Client: What surface does the starting design cover on the target, the HTH-type transcriptional repressor YtrA?

Target: MPPLLSIDLHNGVPAYRQIMDQIKLQIATGLLPAGAELPSTRTLSAELALNPMTVSKAYGLLERDGILERRRGQTLTVRAVSDSEAQTGRTEPLRQHLAAAAALARQLDIPPAEALRIFKAALHEKPSA

Starting binder, a 63-residue minibinder: DDDDDRRYRRYLRNNARQLLAILPEFTERQLEERLAIARDMFSPDEREEVLEVILEGYERNRR

In silico complex, binder last:
Amino acid sequence: MPPLLSIDLHNGVPAYRQIMDQIKLQIATGLLPAGAELPSTRTLSAELALNPMTVSKAYGLLERDGILERRRGQTLTVRAVSDSEAQTGRTEPLRQHLAAAAALARQLDIPPAEALRIFKAALHEKPSA
Amino acid sequence: DDDDDRRYRRYLRNNARQLLAILPEFTERQLEERLAIARDMFSPDEREEVLEVILEGYERNRR
């Protein structure tokens, strides 16, 4: 399925930025799945009536940022984010706070079993103001 | 300038809503995956707009 791109040359956003953002939005919303192939710069620029260098710039920046990758035959595809990368990004802030809490528990000589009960109880409490 | 930033944020919201309007209902697991992807791909200023729209789409489809 080709990406749904709608470029407005009069909205004050550079065309290459619009291309990048719309591809990123399609990936983030699930419309453009991991492994999906993007059209060539020639094909997309003709479809959008844009300078091929504009599309090439957008594709190059997406590749540099790790969002797209080249496959056999130089086709750009959506890079798969590993489950480990997605999981780590979501849980890292919690891990950091828990490291600090564990250090405090050790300073107060709180046994690990009691520390776990305290955290479990905290998960079930309604946040106070 | 501030007018350009406001126009850009509106542009992102409108495009995200348009895409979500054509997508099928998605699960809580898919929601978590999409939020993580958006957090990774967009800057702090941009991501709040995208995350909010993804959450809106999820809640709308649950009803």

Consultant: Mainly one target helix, from Arg17 to Thr29, and its neighboring loops. Polar Arg17, Gln18, Asp21 and Gln22 lie toward one end, and greasier Leu25, Ala28 and Leu31 toward the other. Every structure and outcome here is computed, not measured.

Client: Take the binder swaps Leu19Lys/Ile37Val. Leu19, in helix 1, touches target Leu25 and Gln26; Ile37, in helix 2, touches target Ile27 and Ala28.

Consultant: The design ranks about level with the start, which stays. Lys19 hydrogen-bonds to target Gln22 and lies along Gln26, Thr29 and Leu31, while Val37 keeps the old contacts. Lysine's carbon stem probably substitutes for leucine.

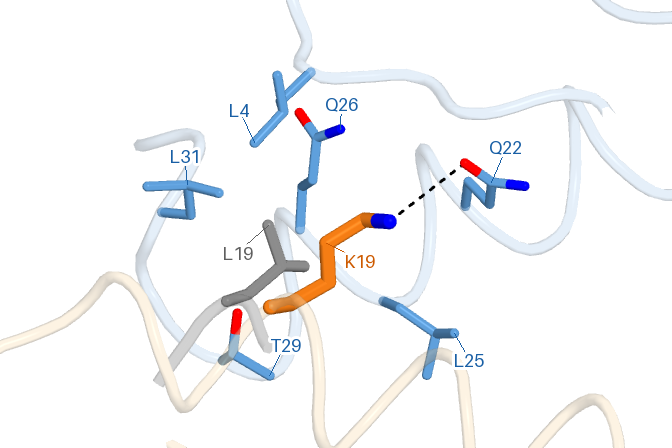
Leu19Lys near target Gln22, Gln26, Thr29 and Leu31, with the old side chain gray, the new one orange and target residues blue. These views use one predicted model apiece and draw its polar contacts as dashes; the text counts only contacts that most of the models share.

Client: And Leu12Ile/Arg34Leu? Leu12 meets target Asp21. Arg34, in helix 2, rests on target Ala28 and Thr29 and hydrogen-bonds to Thr29's backbone.

Consultant: Predicted affinity is far lower, and the swaps are dropped. No reliable pose emerges, so contacts cannot explain the loss or assign it to either swap.

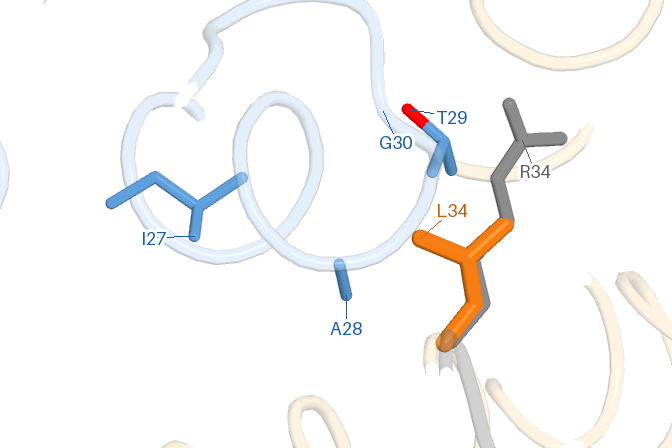
Arg34Leu overlaid on the earlier pose, near target Ala28 and Thr29.

Client: What about Asn15Thr/Arg34Met? Asn15, in helix 1, hydrogen-bonds to target Gln22, and Arg34 has that hold on target Ala28 and Thr29.

Consultant: This ranks far higher and becomes the best design so far. Both hydrogen bonds go, but Thr15 touches target Gln22 and Leu25, and Met34 lies against Thr29. Less polar side chains may suit this greasy stretch, though the loss with Leu34 suggests greasiness is not enough. Neither swap can take sole credit.

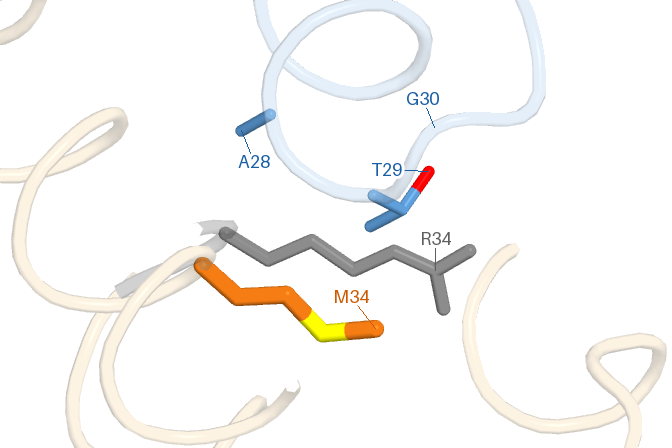
Arg34Met beside target Ala28, Thr29 and Gly30.

Client: With those kept, Leu20Lys/Phe42Asn? Leu20 only grazes target Thr29. Phe42, in the loop after helix 2, sits on target Lys24 and Leu25.

Consultant: The design is far inferior by the score, with no dependable pose. Both swaps replace hydrophobic side chains with polar ones, which might weaken the interface or the binder's own core.

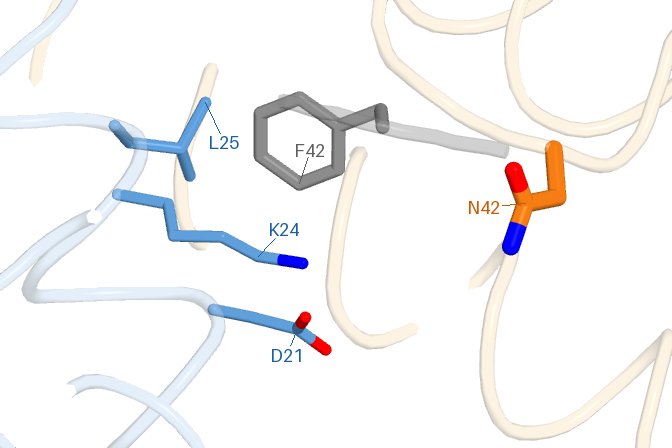
Phe42Asn overlaid on the earlier pose, near target Asp21, Lys24 and Leu25.

Client: How does Leu19Met/Leu23Tyr fare? Leu19 now spans target Leu25, Gln26, Thr29 and Leu31, and the binder's loop residue Leu23 shares the last two.

Consultant: The modelled interaction gets weaker. Met19 shifts toward target Gln22, and Tyr23 hydrogen-bonds to Thr29's backbone, but both lose target Leu31. The new bond may not repay that lost hydrophobic contact.

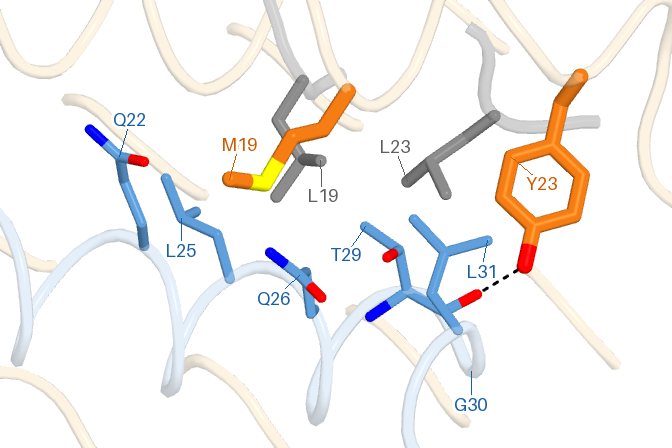
Leu19Met and Leu23Tyr near target Gln22, Leu25, Thr29 and Leu31.

Client: And Leu12Arg/Leu23Tyr, where the leucines touch target Asp21 and target Thr29 and Leu31, respectively?

Consultant: It ranks far lower. Arg12 forms a salt bridge with target Asp21 but approaches the like-charged target Arg17, and binder Tyr8 loses its hold on Asp21. Tyr23 again bonds to the target backbone, this time keeping Leu31. Arg12 plausibly disturbs the polar patch, although Tyr23 may share the blame.

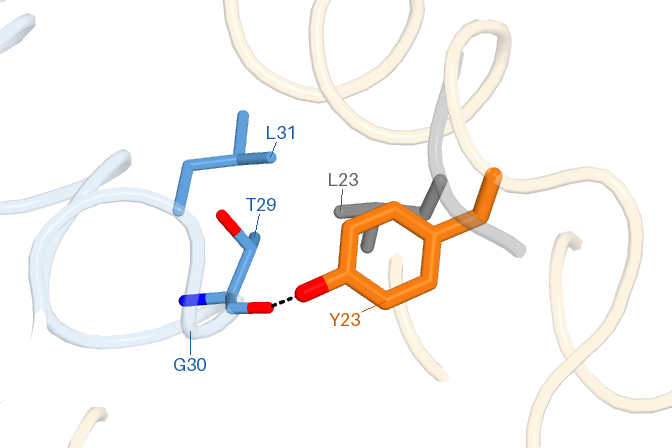
Leu23Tyr beside target Thr29, Gly30 and Leu31.

Client: Consider Arg7Phe/Tyr11Arg, in helix 1. Arg7 touches target Gly12; Tyr11 covers target Val13 and Gln18 and hydrogen-bonds to Gln22.

Consultant: Predicted affinity is much lower, and the binder cannot be placed with confidence. Losing a ring that supplies both packing and a hydrogen bond is a possible cause, but Phe7 could also contribute.

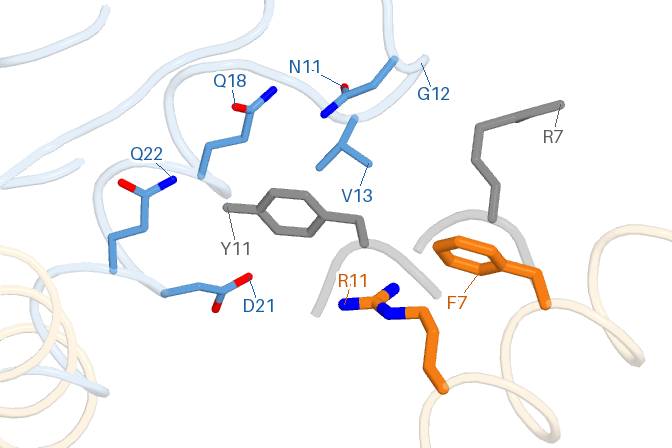
Tyr11Arg and Arg7Phe overlaid on the earlier pose, near target Gly12, Val13, Gln18 and Gln22.

Client: What of Ile37Met/Phe42Val? Ile37 contacts target Ala28, and Phe42 covers target Lys24 and Leu25.

Consultant: The design ranks far lower and has no trustworthy pose. Like Asn42, Val42 may be too small to replace the ring, though each comes with a second swap.

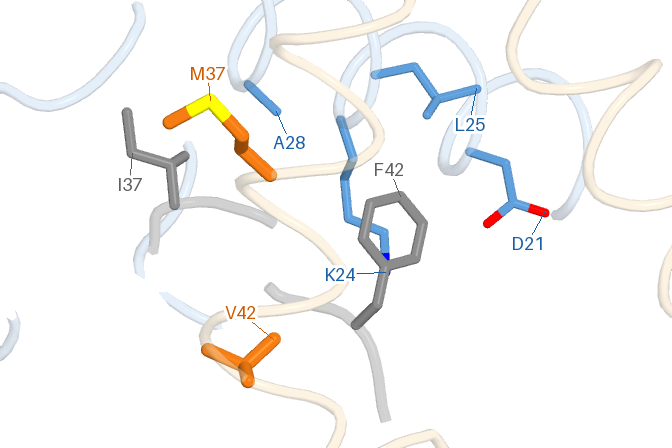
Phe42Val and Ile37Met overlaid on the earlier pose, near target Lys24, Leu25 and Ala28.

Client: How about Ile37Arg/Asp40Val, in helix 2? Ile37 leans on target Ala28, while Asp40 has no lasting contact.

Consultant: Predicted affinity is higher, making this the best design so far. Arg37 hydrogen-bonds to the backbone of target Ile27 and Ala28 and reaches Val81. Val40 touches target Val81 and Glu85. Binder Arg39 also meets target Gly89, and binder Glu46 pairs with target Lys24. Arginine suits the exposed carbonyls at a helix end, and removing an acid near Glu85 may help too.

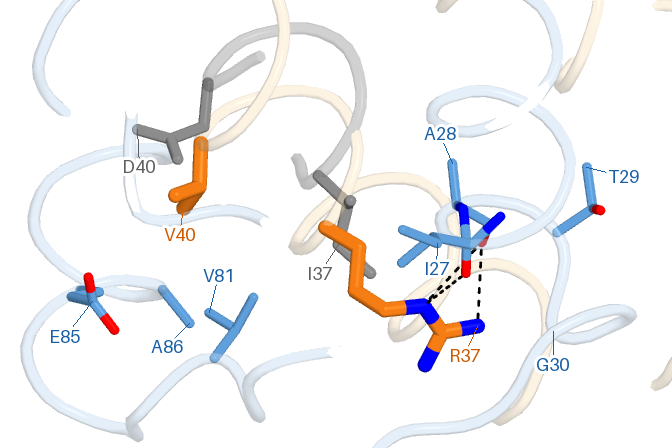
Ile37Arg and Asp40Val near target Ile27, Ala28, Val81 and Glu85.

Client: Building on that, Arg7Gln/Leu12Tyr? The old residues touch target Gly12 and Asp21, respectively.

Consultant: The modelled interaction gets far weaker. Gln7 hydrogen-bonds to the backbone of target Asn11, and Tyr12 still meets Asp21, but binder Tyr8 no longer lies against Asp21. Since Ile12 and Arg12 also accompany large losses, leucine's particular shape may matter.

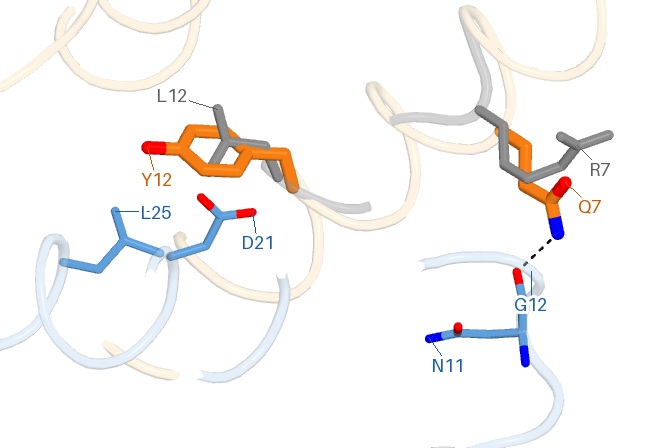
Leu12Tyr and Arg7Gln near target Asn11, Gly12 and Asp21.

Client: And Ser43Pro/Glu52Ala? Neither the loop serine nor the helix 3 glutamate consistently touches the target.

Consultant: The rank is essentially unchanged, so the swaps are not kept. Pro43 brushes target Lys24, and Ala52 stays clear. Binder Glu46 loses its salt bridge to that lysine, which suggests the bridge adds little.

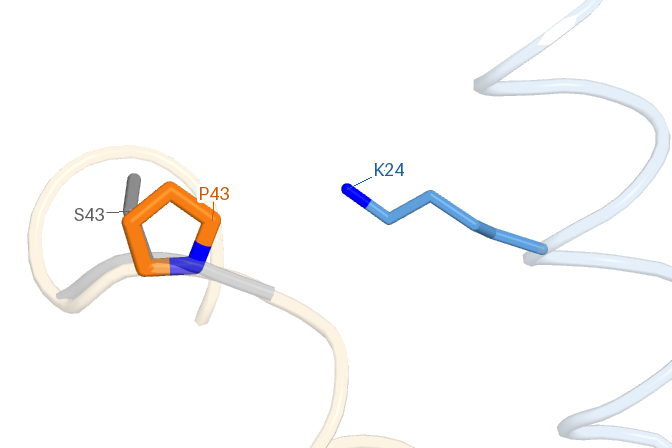
Ser43Pro beside target Lys24.

Client: What about Asp5Glu/Ile22Met, both in helix 1 and without steady target contacts?

Consultant: Predicted affinity is about the same, and the best design so far stands. Neither new residue engages the target, so these conservative swaps probably have little to alter.

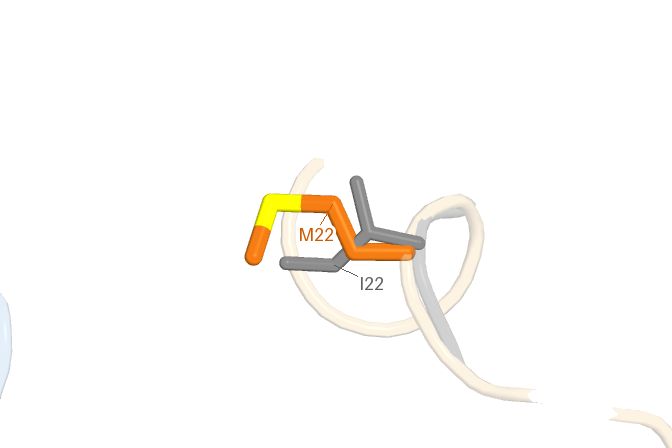
Ile22Met, with no target residue near enough to draw.

Client: Take Leu23Val/Val40Ser. Leu23 touches target Thr29 and Leu31, and Val40 touches target Val81 and Glu85.

Consultant: The design is comparable by the score and is not adopted. Val23 keeps both contacts, and binder Ile22 joins it on target Leu31. Ser40 only skims target Val81, hinting that the earlier gain owes more to Arg37, or to removing Asp40, than to valine's packing.

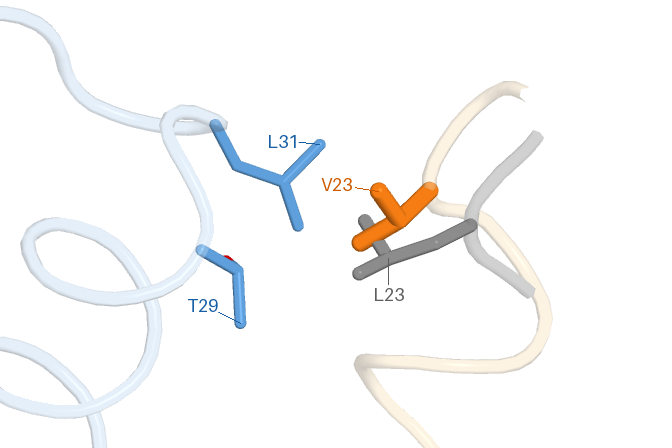
Leu23Val beside target Thr29 and Leu31.

Client: And Tyr8Ser/Leu19Phe? Tyr8 covers target Val13 and hydrogen-bonds to Arg17 and Asp21. Leu19 lies across target Leu25, Gln26, Thr29 and Leu31.

Consultant: The modelled interaction holds about steady, so nothing is carried forward. Ser8 hardly reaches the tyrosine's partners, while Phe19 spreads over target Gln22, Leu25, Gln26 and Leu31. Either Phe19 offsets a loss, or Tyr8 matters less than its contacts suggest. That also weakens Tyr8's lost contacts as an explanation for the drops with Arg12 and Tyr12.

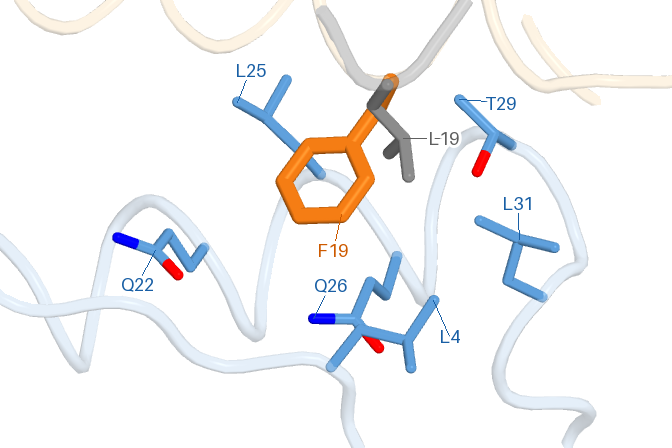
Leu19Phe near target Gln22, Leu25, Gln26 and Leu31.

Client: What happens with Met34Leu/Phe42Tyr? Met34 rests on target Ala28 and Thr29, and Phe42 on target Lys24 and Leu25.

Consultant: It ranks far lower, without a credible pose. Leu34 again accompanies a large loss, so its branched shape may fit worse than an unbranched chain. Tyr42's added hydroxyl could also be responsible.

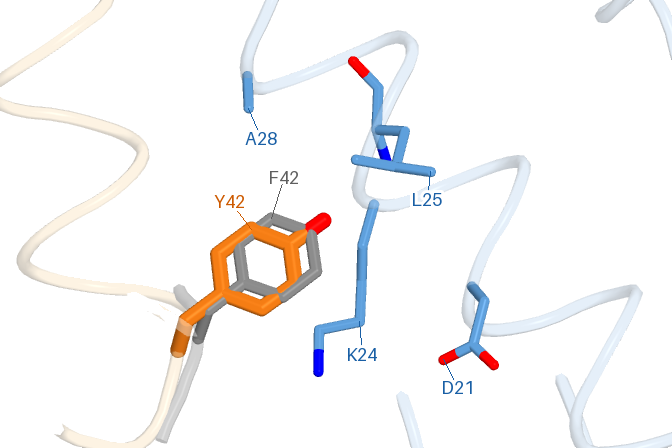
Phe42Tyr overlaid on the earlier pose, near target Asp21, Lys24 and Leu25.

Client: And Ala16Pro/Arg47Ala? Ala16, within helix 1, touches target Leu25. Arg47, in helix 3, has no regular target contact.

Consultant: This is far inferior by the score. Pro16 still touches target Leu25 and Ala47 remains clear, but binder Arg7 leaves target Gly12 and binder Tyr11 gains contact with target Asp21. Proline cannot donate a helical hydrogen bond, so it probably distorts helix 1, though Ala47's effect is not separated.

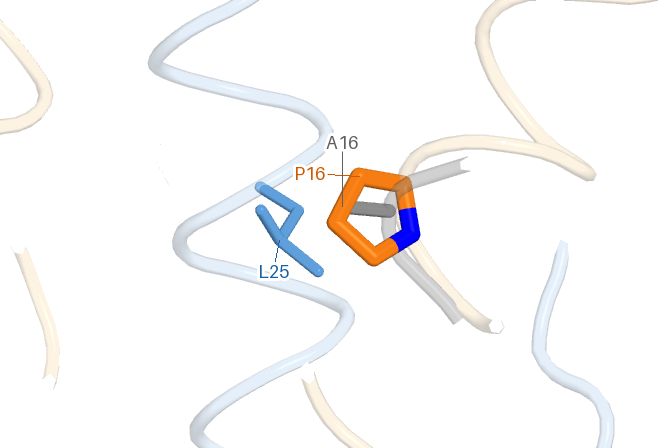
Ala16Pro beside target Leu25.

Client: How does Arg7Glu/Phe42Trp do? Arg7 touches target Gly12, and Phe42 touches target Lys24 and Leu25.

Consultant: Predicted affinity hardly moves, and the swaps are left out. Glu7 makes only glancing contact with target Asn11 and Gly12. Trp42 keeps the ring's contacts and hydrogen-bonds to target Asp21, while binder Glu46 loses its bridge to target Lys24. A large, mostly nonpolar ring seems to fit, and position 7 appears not to need a positive charge.

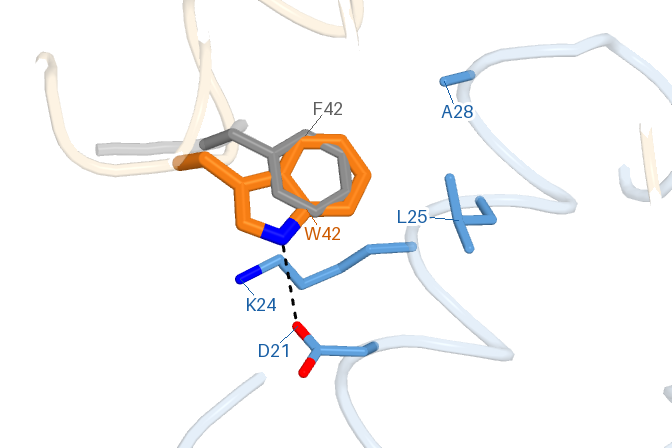
Phe42Trp near target Asp21, Lys24 and Leu25.

Client: Which design is best overall?

Consultant: The one carrying Asn15Thr/Arg34Met/Ile37Arg/Asp40Val. It ranks far higher than the start, and its interface is predicted with confidence.

Final binder: DDDDDRRYRRYLRNTARQLLAILPEFTERQLEEMLARARVMFSPDEREEVLEVILEGYERNRR

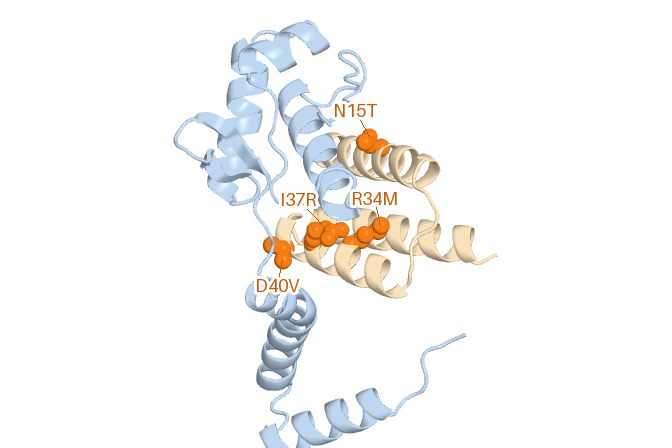
The final complex, with the target pale blue, the binder pale orange and side chains that differ from the start as orange spheres.

Client: So what does this target want from a binder?

Consultant: The predictions favor mostly nonpolar cover over target Lys24, Leu25, Ala28, Thr29 and Leu31. The binder supplies it with Thr15, Ala16, Leu19, a leucine or valine at 23, Met34, Met41, Val50, and phenylalanine or tryptophan at 42. They also favor Arg37 reaching the target backbone at the helix end, alongside an uncharged residue at 40. At the polar end, they favor keeping binder Tyr11 by target Gln22 and binder Leu12 by target Asp21. Binder positions 8 and 19 look more forgiving.

Because the swaps come in pairs, the warnings are inferences. The predictions disfavor proline within helix 1, replacing Leu12, tyrosine at 23, leucine at 34, and a small side chain at 42, with doubts about Lys20 and Tyr42 too. An added hydrogen bond or salt bridge does not by itself ensure higher predicted affinity.